Interviewer: An isoleucine sits amid the acidic residues of a loop on our target, a Crinkler effector protein N-terminal domain-containing protein from Glomeromycetes. The binder is a nanobody.

The target sequence is MSVVISGTPIALFCLVRESKAPFKITLGRDNDVSDFKKIIKNEKPNDFAKIDIDNIKLWKLNEPVSSENIEELREITLQDNENVTLLIETNDIVDYWTEDQTPLKKSIHVIVELPGK

The starting nanobody is QVQLVESGGGLVQAGGSLRLSCAASGFTVSTYAMAWYRQAPGKEREWVAAINGKKGTTKYADSVKGRFTISRDNAKNTVYLQMNSLKPEDTAVYYCYVSIKRNYWGQGTQVTVSA

In silico complex, binder last:
Amino acid sequence: MSVVISGTPIALFCLVRESKAPFKITLGRDNDVSDFKKIIKNEKPNDFAKIDIDNIKLWKLNEPVSSENIEELREITLQDNENVTLLIETNDIVDYWTEDQTPLKKSIHVIVELPGK
Amino acid sequence: QVQLVESGGGLVQAGGSLRLSCAASGFTVSTYAMAWYRQAPGKEREWVAAINGKKGTTKYADSVKGRFTISRDNAKNTVYLQMNSLKPEDTAVYYCYVSIKRNYWGQGTQVTVSA
């Protein structure tokens, strides 16, 4: 299932929870969070092969974490944490990263939470 | 001060219907996307439905498509979840959610579906 990229391009570095290997996702600011989840699954099909995409949670790091400090994210608490924002499926990417925002380079921007974790 | 107050939960037999309400204050529901989540005992909170603020478009988890409808009433500043053809596996505490610079959750409303 392919997703059409829509709007101003943006590159976001994602880290599956407790993973050590971030990955880059490129999409458009007019794409929505449902598109984002589909693109993630398409990029990492083996990692998500048996996972219902609706049960994946995407969390924006409100202050991106340097890729040199990924270990700080290993045990991050997502519930009731003001430093992360749970993405809502019907929002566009631009609702979280505006046209004027360039995501900080060499940083993790999104935590991917799998069911059961 | 953002507040979300859920209501409308209760006990219902399988096949029945309930309508949940999420009364919002401190913001206008047509400005921000809102979502319903649910959490069964011993399980993680899972997404159920969402409605976009400005566009009003809706999306649903596959497990509820065709049975649940999210909607809103801007005059009452309230978001609804109409739940039809309820099944025992829909039993959970249902939470309303919005993000406005930070995450806001309501206190939850219990839905129990008996066989």
């Amino acid at each position: 299932m392919s997703v059409v990229i829509s709007g101003t391009p943006i590159a976001l570095f994602c880290l599956v929870r407790e993973s050590k290997a971030p990955f880059k996702i490129t999409l458009g600011r007019d794409n929505d969070v449902s598109d984002f989840k589909k693109i993630i699954k398409n990029e990492k099909p083996n990692d998500f092969a048996k996972i219902d995409i609706d049960n994946i949670k995407l969390w924006k790091l409100n202050e991106p974490v340097s890729s040199e400090n990924i270990e700080e994210l290993r045990e991050i608490t997502l519930q009731d944490n003001e430093n992360v924002t749970l993405l809502i499926e019907t929002n566009d990417i631009v609702d979280y990263w505006t046209e004027d925002q360039t995501p900080l380079k060499k940083s993790i921007h999104v935590i991917v939470e799998l069911p059961g974790k | 001060q953002v507040q979300l107050v859920e209501s409308g939960g209760g006990l219902v037999q399988a096949g029945g219907s309930l309508r949940l309400s999420c009364a919002a204050s401190g913001f206008t529901v047509s400005t921000y996307a809102m979502a319903w989540y649910r959490q069964a005992p011993g399980k993680e909170r899972e997404w159920v439905a969402a409605i976009n603020g400005k566009k009003g478009t809706t999306k649903y988890a596959d497990s509820v498509k065709g049975r649940f409808t999210i909607s809103r009433d801007n005059a009452k500043n309230t978001v609804y979840l109409q739940m039809n053809s309820l099944k025992p596996e829909d039993t959970a505490v249902y939470y309303c959610y919005v993000s406005i610079k930070r995450n806001y959750w309501g206190q939850g409303t219990q839905v129990t579906v008996s066989a």

How do they meet?

Designer: That isoleucine, Ile88, and nearby Leu86 lie against the binder's Ala33, Tyr37, Tyr97 and Trp105, with hydrogen bonds and salt bridges around them. All structures and outcomes here are computed, not measured. Numbering is sequential along each chain, with no antibody scheme. Each step starts from the reference, the best design so far.

Interviewer: If we change the binder's Met34 to Gly, does it hold the target more firmly?

Designer: No, less firmly, the prediction says. This CDR1 methionine only grazes the target's Ile88, yet with glycine no reliable binding pose emerges. Losing the side chain may leave the loop poorly supported.

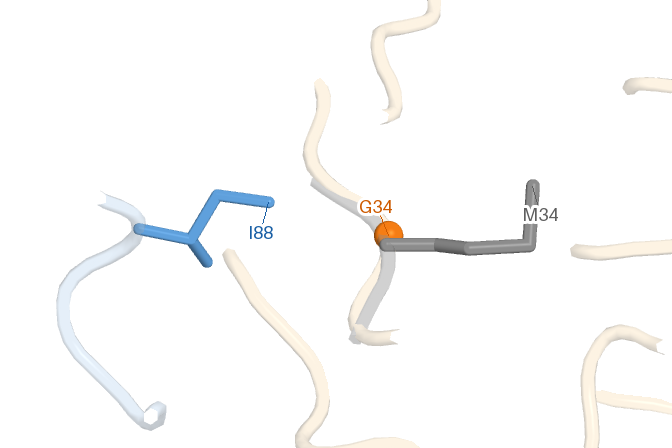
Met34 to Gly near target Ile88, with the old side chain gray, the new one orange and target residues blue. These views use one predicted model apiece and draw its polar contacts as dashes; some don't hold up in repeat predictions, and the text doesn't count them.

Interviewer: Suppose we change Asn52 to Leu in CDR2. Is that an upgrade?

Designer: No, a predicted downgrade. Asn52 rests against the target's Thr90 and hydrogen bonds with it, and the leucine variant cannot be placed with confidence. A hydrocarbon side chain cannot bond to the target's backbone as an amide does, which may be why.

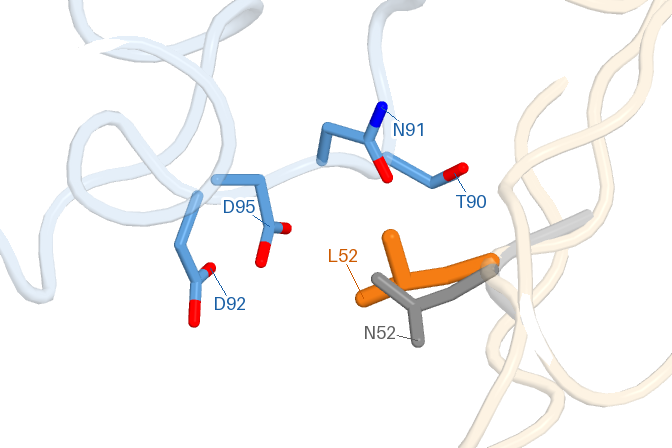
Asn52 to Leu, overlaid on the earlier pose, near target Thr90, Asn91 and Asp92.

Interviewer: What does Asn103 to Val, in CDR3, do to the strength of the complex?

Designer: It weakens it in the model. Asn103 hydrogen bonds to the target's backbone at Val84 and Leu86. Valine has no polar group for that job, and the pose becomes uncertain.

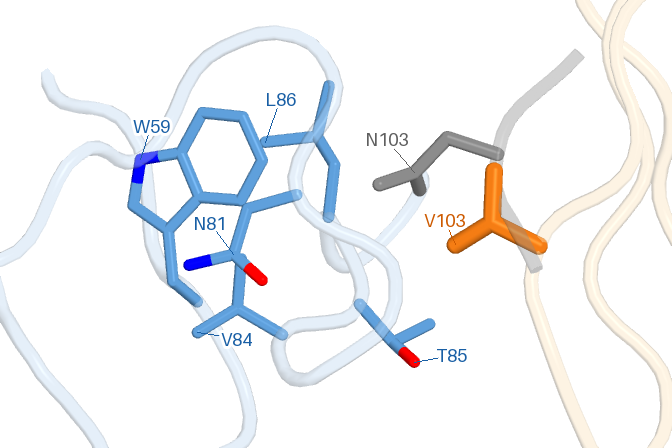
Asn103 to Val near target Val84, Thr85 and Leu86.

Interviewer: With Tyr97 to Phe, also in CDR3, does the binder hold on more firmly?

Designer: Yes, far more firmly by prediction, and this becomes the reference. The ring still lies against the target's Leu86 and Ile88, although the hydrogen bond to the Leu86 backbone goes, as does the packing of binder Asn52 against target Thr90. Perhaps burying the hydroxyl in this greasy patch costs more than its bond repays.

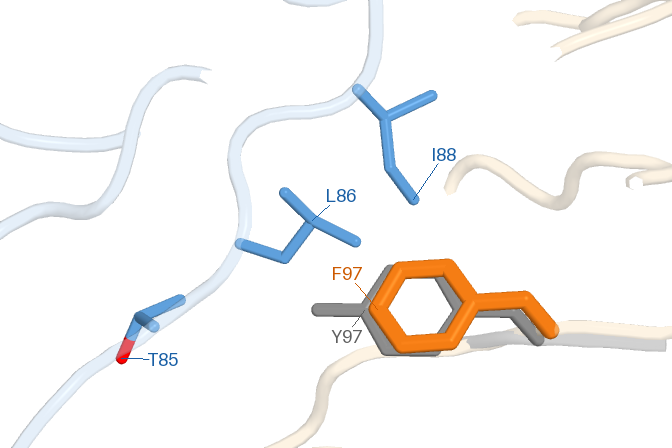
Tyr97 to Phe near target Thr85, Leu86 and Ile88.

Interviewer: Say we swap Asn52 to Phe. Is that an upgrade for binding?

Designer: No, a large computed downgrade. The reference keeps Asn52's hydrogen bonds with target Thr90, while the variant has no dependable pose. Taken with the leucine result, this suggests a need for a compact polar group.

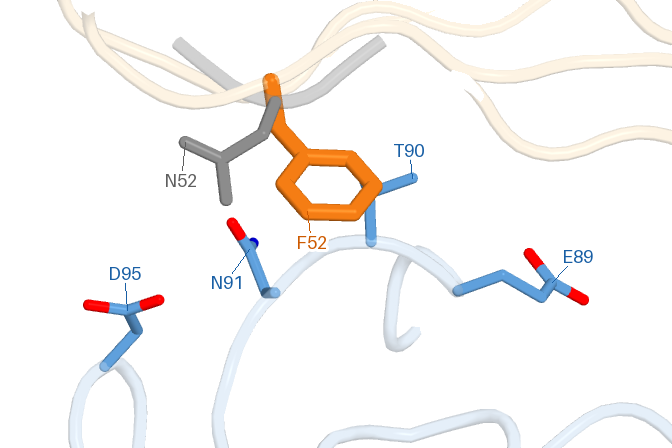
Asn52 to Phe, overlaid on the earlier pose, near target Glu89, Thr90 and Asn91.

Interviewer: What do Arg102 to His and Asn103 to Leu together do to the complex?

Designer: They are predicted to weaken it greatly, leaving no trustworthy pose. In CDR3, Arg102 forms a salt bridge with the target's Glu82, which a shorter, mostly neutral histidine is unlikely to keep. Leucine lacks the amide that reaches the target's backbone. Neither replacement can be singled out.

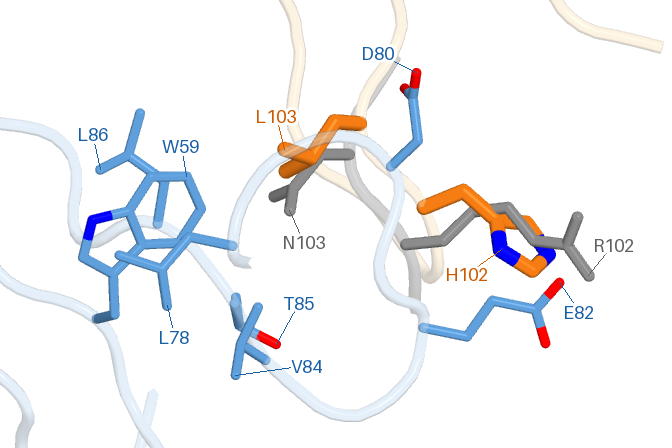
Arg102 to His and Asn103 to Leu near target Glu82, Val84 and Leu86.

Interviewer: If we take Phe97 to Leu, is the grip firmer?

Designer: No, the modelled grip is weaker. Leucine still touches the target's Leu86 and Ile88. The binder's Asn52, Lys101 and Asn103 gain contacts with target Thr90, Thr85 and Leu86 respectively, but Asn103 loses its bond to the Val84 backbone. A flat ring probably fills this spot better than a branched chain.

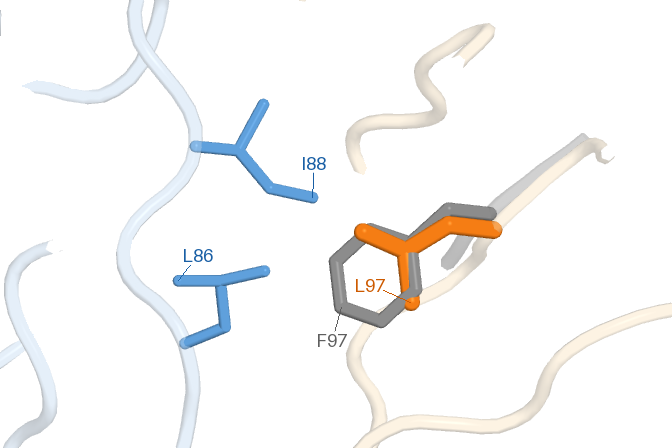
Phe97 to Leu near target Leu86 and Ile88.

Interviewer: Suppose the replacement is Ile100 to Val. An upgrade?

Designer: Yes, a predicted upgrade, and it is carried forward in the reference. This CDR3 residue makes no lasting contact with the target in either form, so the contacts do not explain the gain.

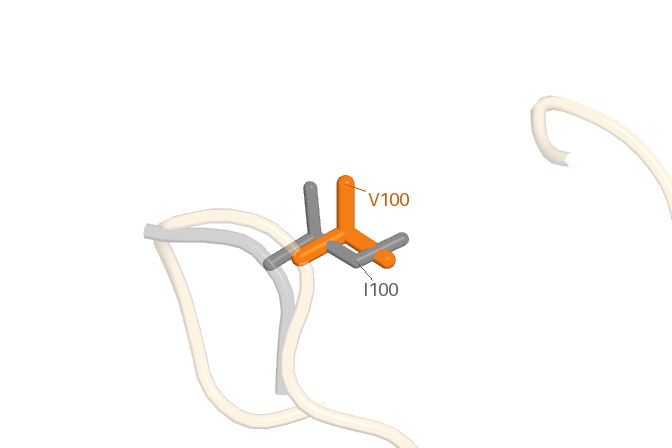
Ile100 to Val, with no target residue close enough to draw.

Interviewer: How does Asn103 to Asp affect the strength of the complex?

Designer: It weakens it sharply in the prediction. Aspartate keeps the bond to the target's Leu86 backbone and leans on Thr85, but the Val84 bond is lost, as is the one between binder Trp47 and target Glu89. Aspartate has asparagine's shape but cannot donate a hydrogen bond through its side chain, and its charge may sit badly on this acidic surface.

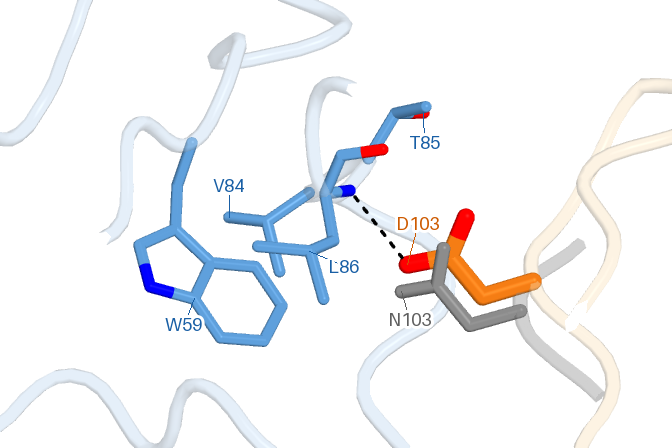
Asn103 to Asp near target Trp59, Val84, Thr85 and Leu86.

Interviewer: Does Ser99 to Ala make the binder hold more firmly?

Designer: No, less firmly, as computed. Both residues merely brush the target's Thr85 and Ile88, so the interface offers no clear reason. The hydroxyl might help shape CDR3.

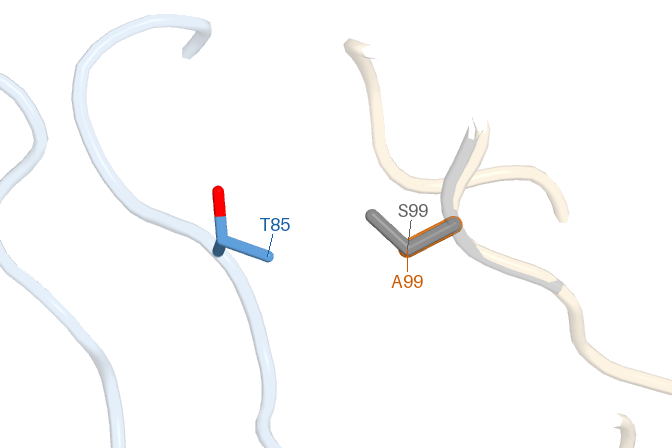
Ser99 to Ala near target Thr85.

Interviewer: Suppose we change Ala50 to His. Does binding improve?

Designer: No, the model gives a large downgrade. Ala50, in CDR2, sets its methyl group against the target's Thr90, and with histidine no convincing pose appears. The ring probably needs more room than there is.

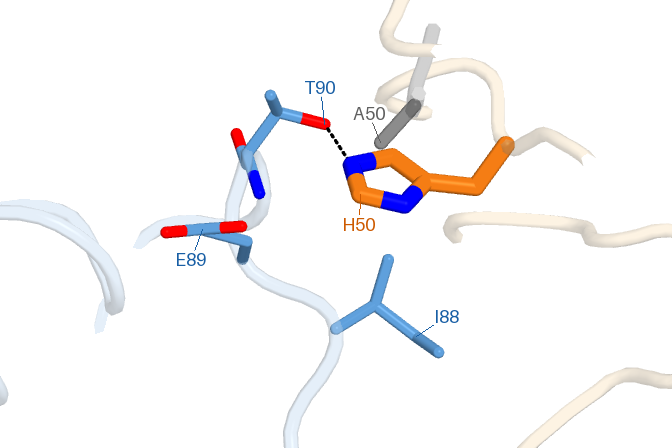
Ala50 to His near target Ile88, Glu89 and Thr90.

Interviewer: And what does Ala33 to Ile do to the complex?

Designer: It is expected to weaken it greatly. Ala33, in CDR1, nestles against the target's Ile88, whereas the variant's placement is uncertain. Isoleucine matches its partner's chemistry, but the added bulk may hold the surfaces apart.

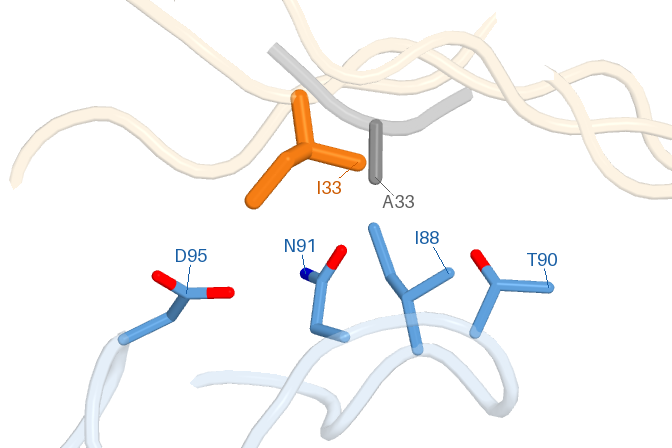
Ala33 to Ile near target Ile88, Thr90 and Asn91.

Interviewer: With Ala35 to Tyr, is the hold any firmer?

Designer: No, the predicted hold is far weaker. This CDR1 alanine only just reaches the target's Ile88, and tyrosine leaves no reliable pose. A light contact apparently need not mean there is space for a ring.

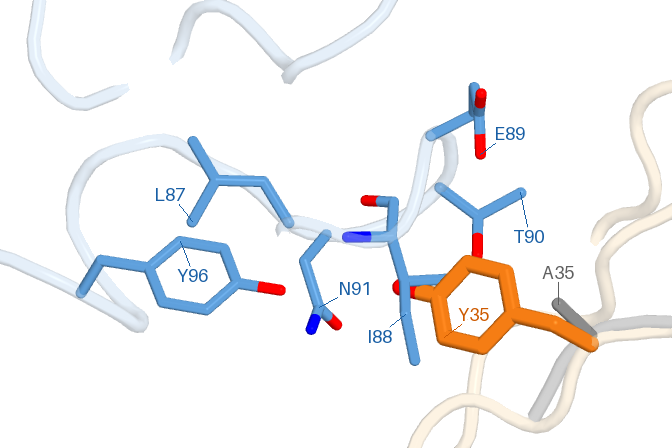
Ala35 to Tyr, overlaid on the earlier pose, near target Leu87, Ile88 and Glu89.

Interviewer: Suppose one step combines Met34 to Val and Lys59 to Leu. Is that an upgrade?

Designer: Yes, a computed upgrade, and both enter the reference. Val34 gives up methionine's faint touch on the target's Ile88, but may support CDR1 in a way glycine cannot. In CDR2, Lys59 has a salt bridge to target Asp32 and rests against Ser34 and Thr90, while leucine lies against Glu89 and Thr90. That packing may offset the lost salt bridge, though the gain can only be credited to the pair.

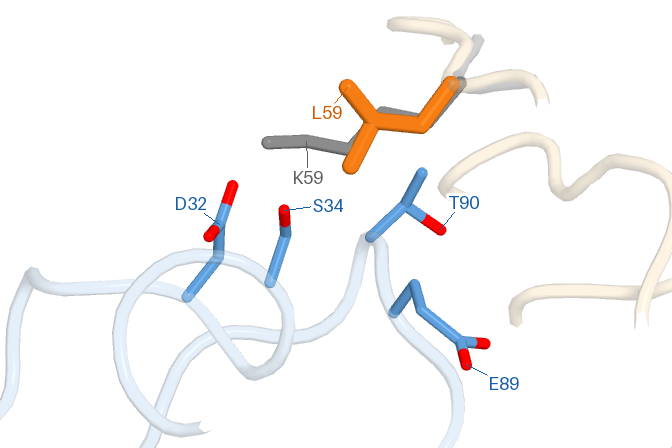
Lys59 to Leu near target Asp32, Ser34, Glu89 and Thr90.

Interviewer: What does Phe97 to Tyr do to the complex in this setting?

Designer: It weakens it, according to the model. The ring stays on the target's Leu86 and Ile88 and the bond to the Leu86 backbone returns, while binder Arg102 loses its packing against target Glu82. Again the hydroxyl seems to cost more than it brings.

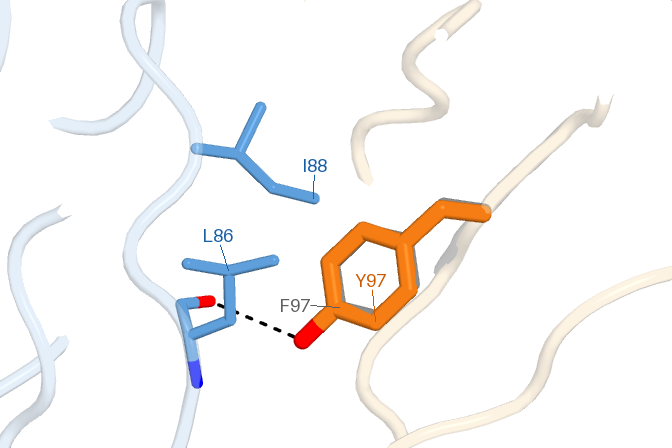
Phe97 to Tyr near target Leu86 and Ile88.

Interviewer: If we change Ala33 to Pro, does the binder hold on more firmly?

Designer: No, far less firmly by prediction. Alanine's contact with target Ile88 gives way to an unsettled pose. Proline is fairly small, but it restricts the backbone and removes an amide hydrogen, so it may distort the close fit that isoleucine seems to crowd.

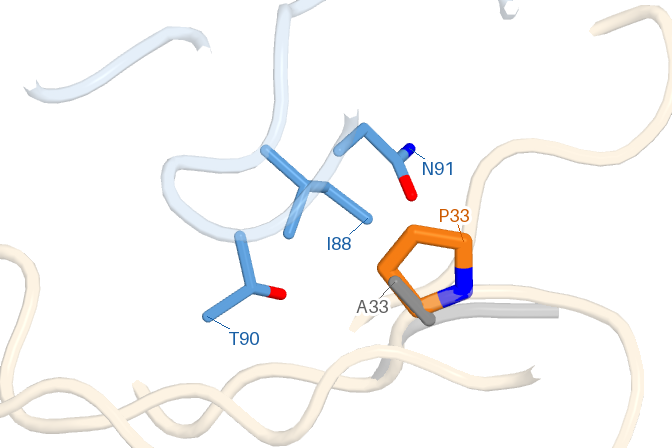
Ala33 to Pro, overlaid on the earlier pose, near target Ile88, Thr90 and Asn91.

Interviewer: Which design comes out best overall?

Designer: The one carrying Met34 to Val, Lys59 to Leu, Tyr97 to Phe and Ile100 to Val. It is predicted to bind far better than the start, with a confidently modelled interface.

Its sequence is QVQLVESGGGLVQAGGSLRLSCAASGFTVSTYAVAWYRQAPGKEREWVAAINGKKGTTLYADSVKGRFTISRDNAKNTVYLQMNSLKPEDTAVYYCFVSVKRNYWGQGTQVTVSA

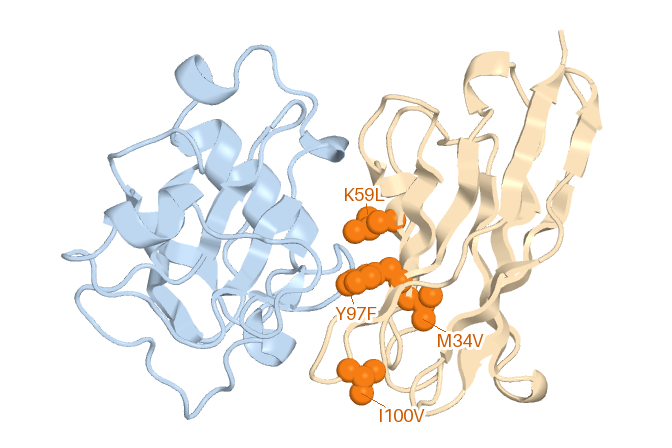
The final complex, with the target pale blue, the binder pale orange and side chains that differ from the start as orange spheres.

Interviewer: So what does this target want from a binder?

Designer: The predictions favor nonpolar cover for its Leu86 and Ile88, with phenylalanine at binder position 97 ahead of tyrosine or leucine. They favor alanine at binder positions 33, 35 and 50, facing target Ile88 and Thr90, and asparagine at 52 and 103, where amides meet the target's backbone. They also prefer the binder's Ser99 and Val100, and Val34 together with Leu59.

Around that center, binder Trp105 covers target Leu86, Trp47 meets target Asp54 and Glu89, and Lys55 and Arg102 pair with target Asp92 and Glu82, though no step isolates their contributions. On the binder, the predictions argue against bulk at those alanines, proline at 33, glycine at 34, hydrophobic replacements for either asparagine, and a negative charge at 103.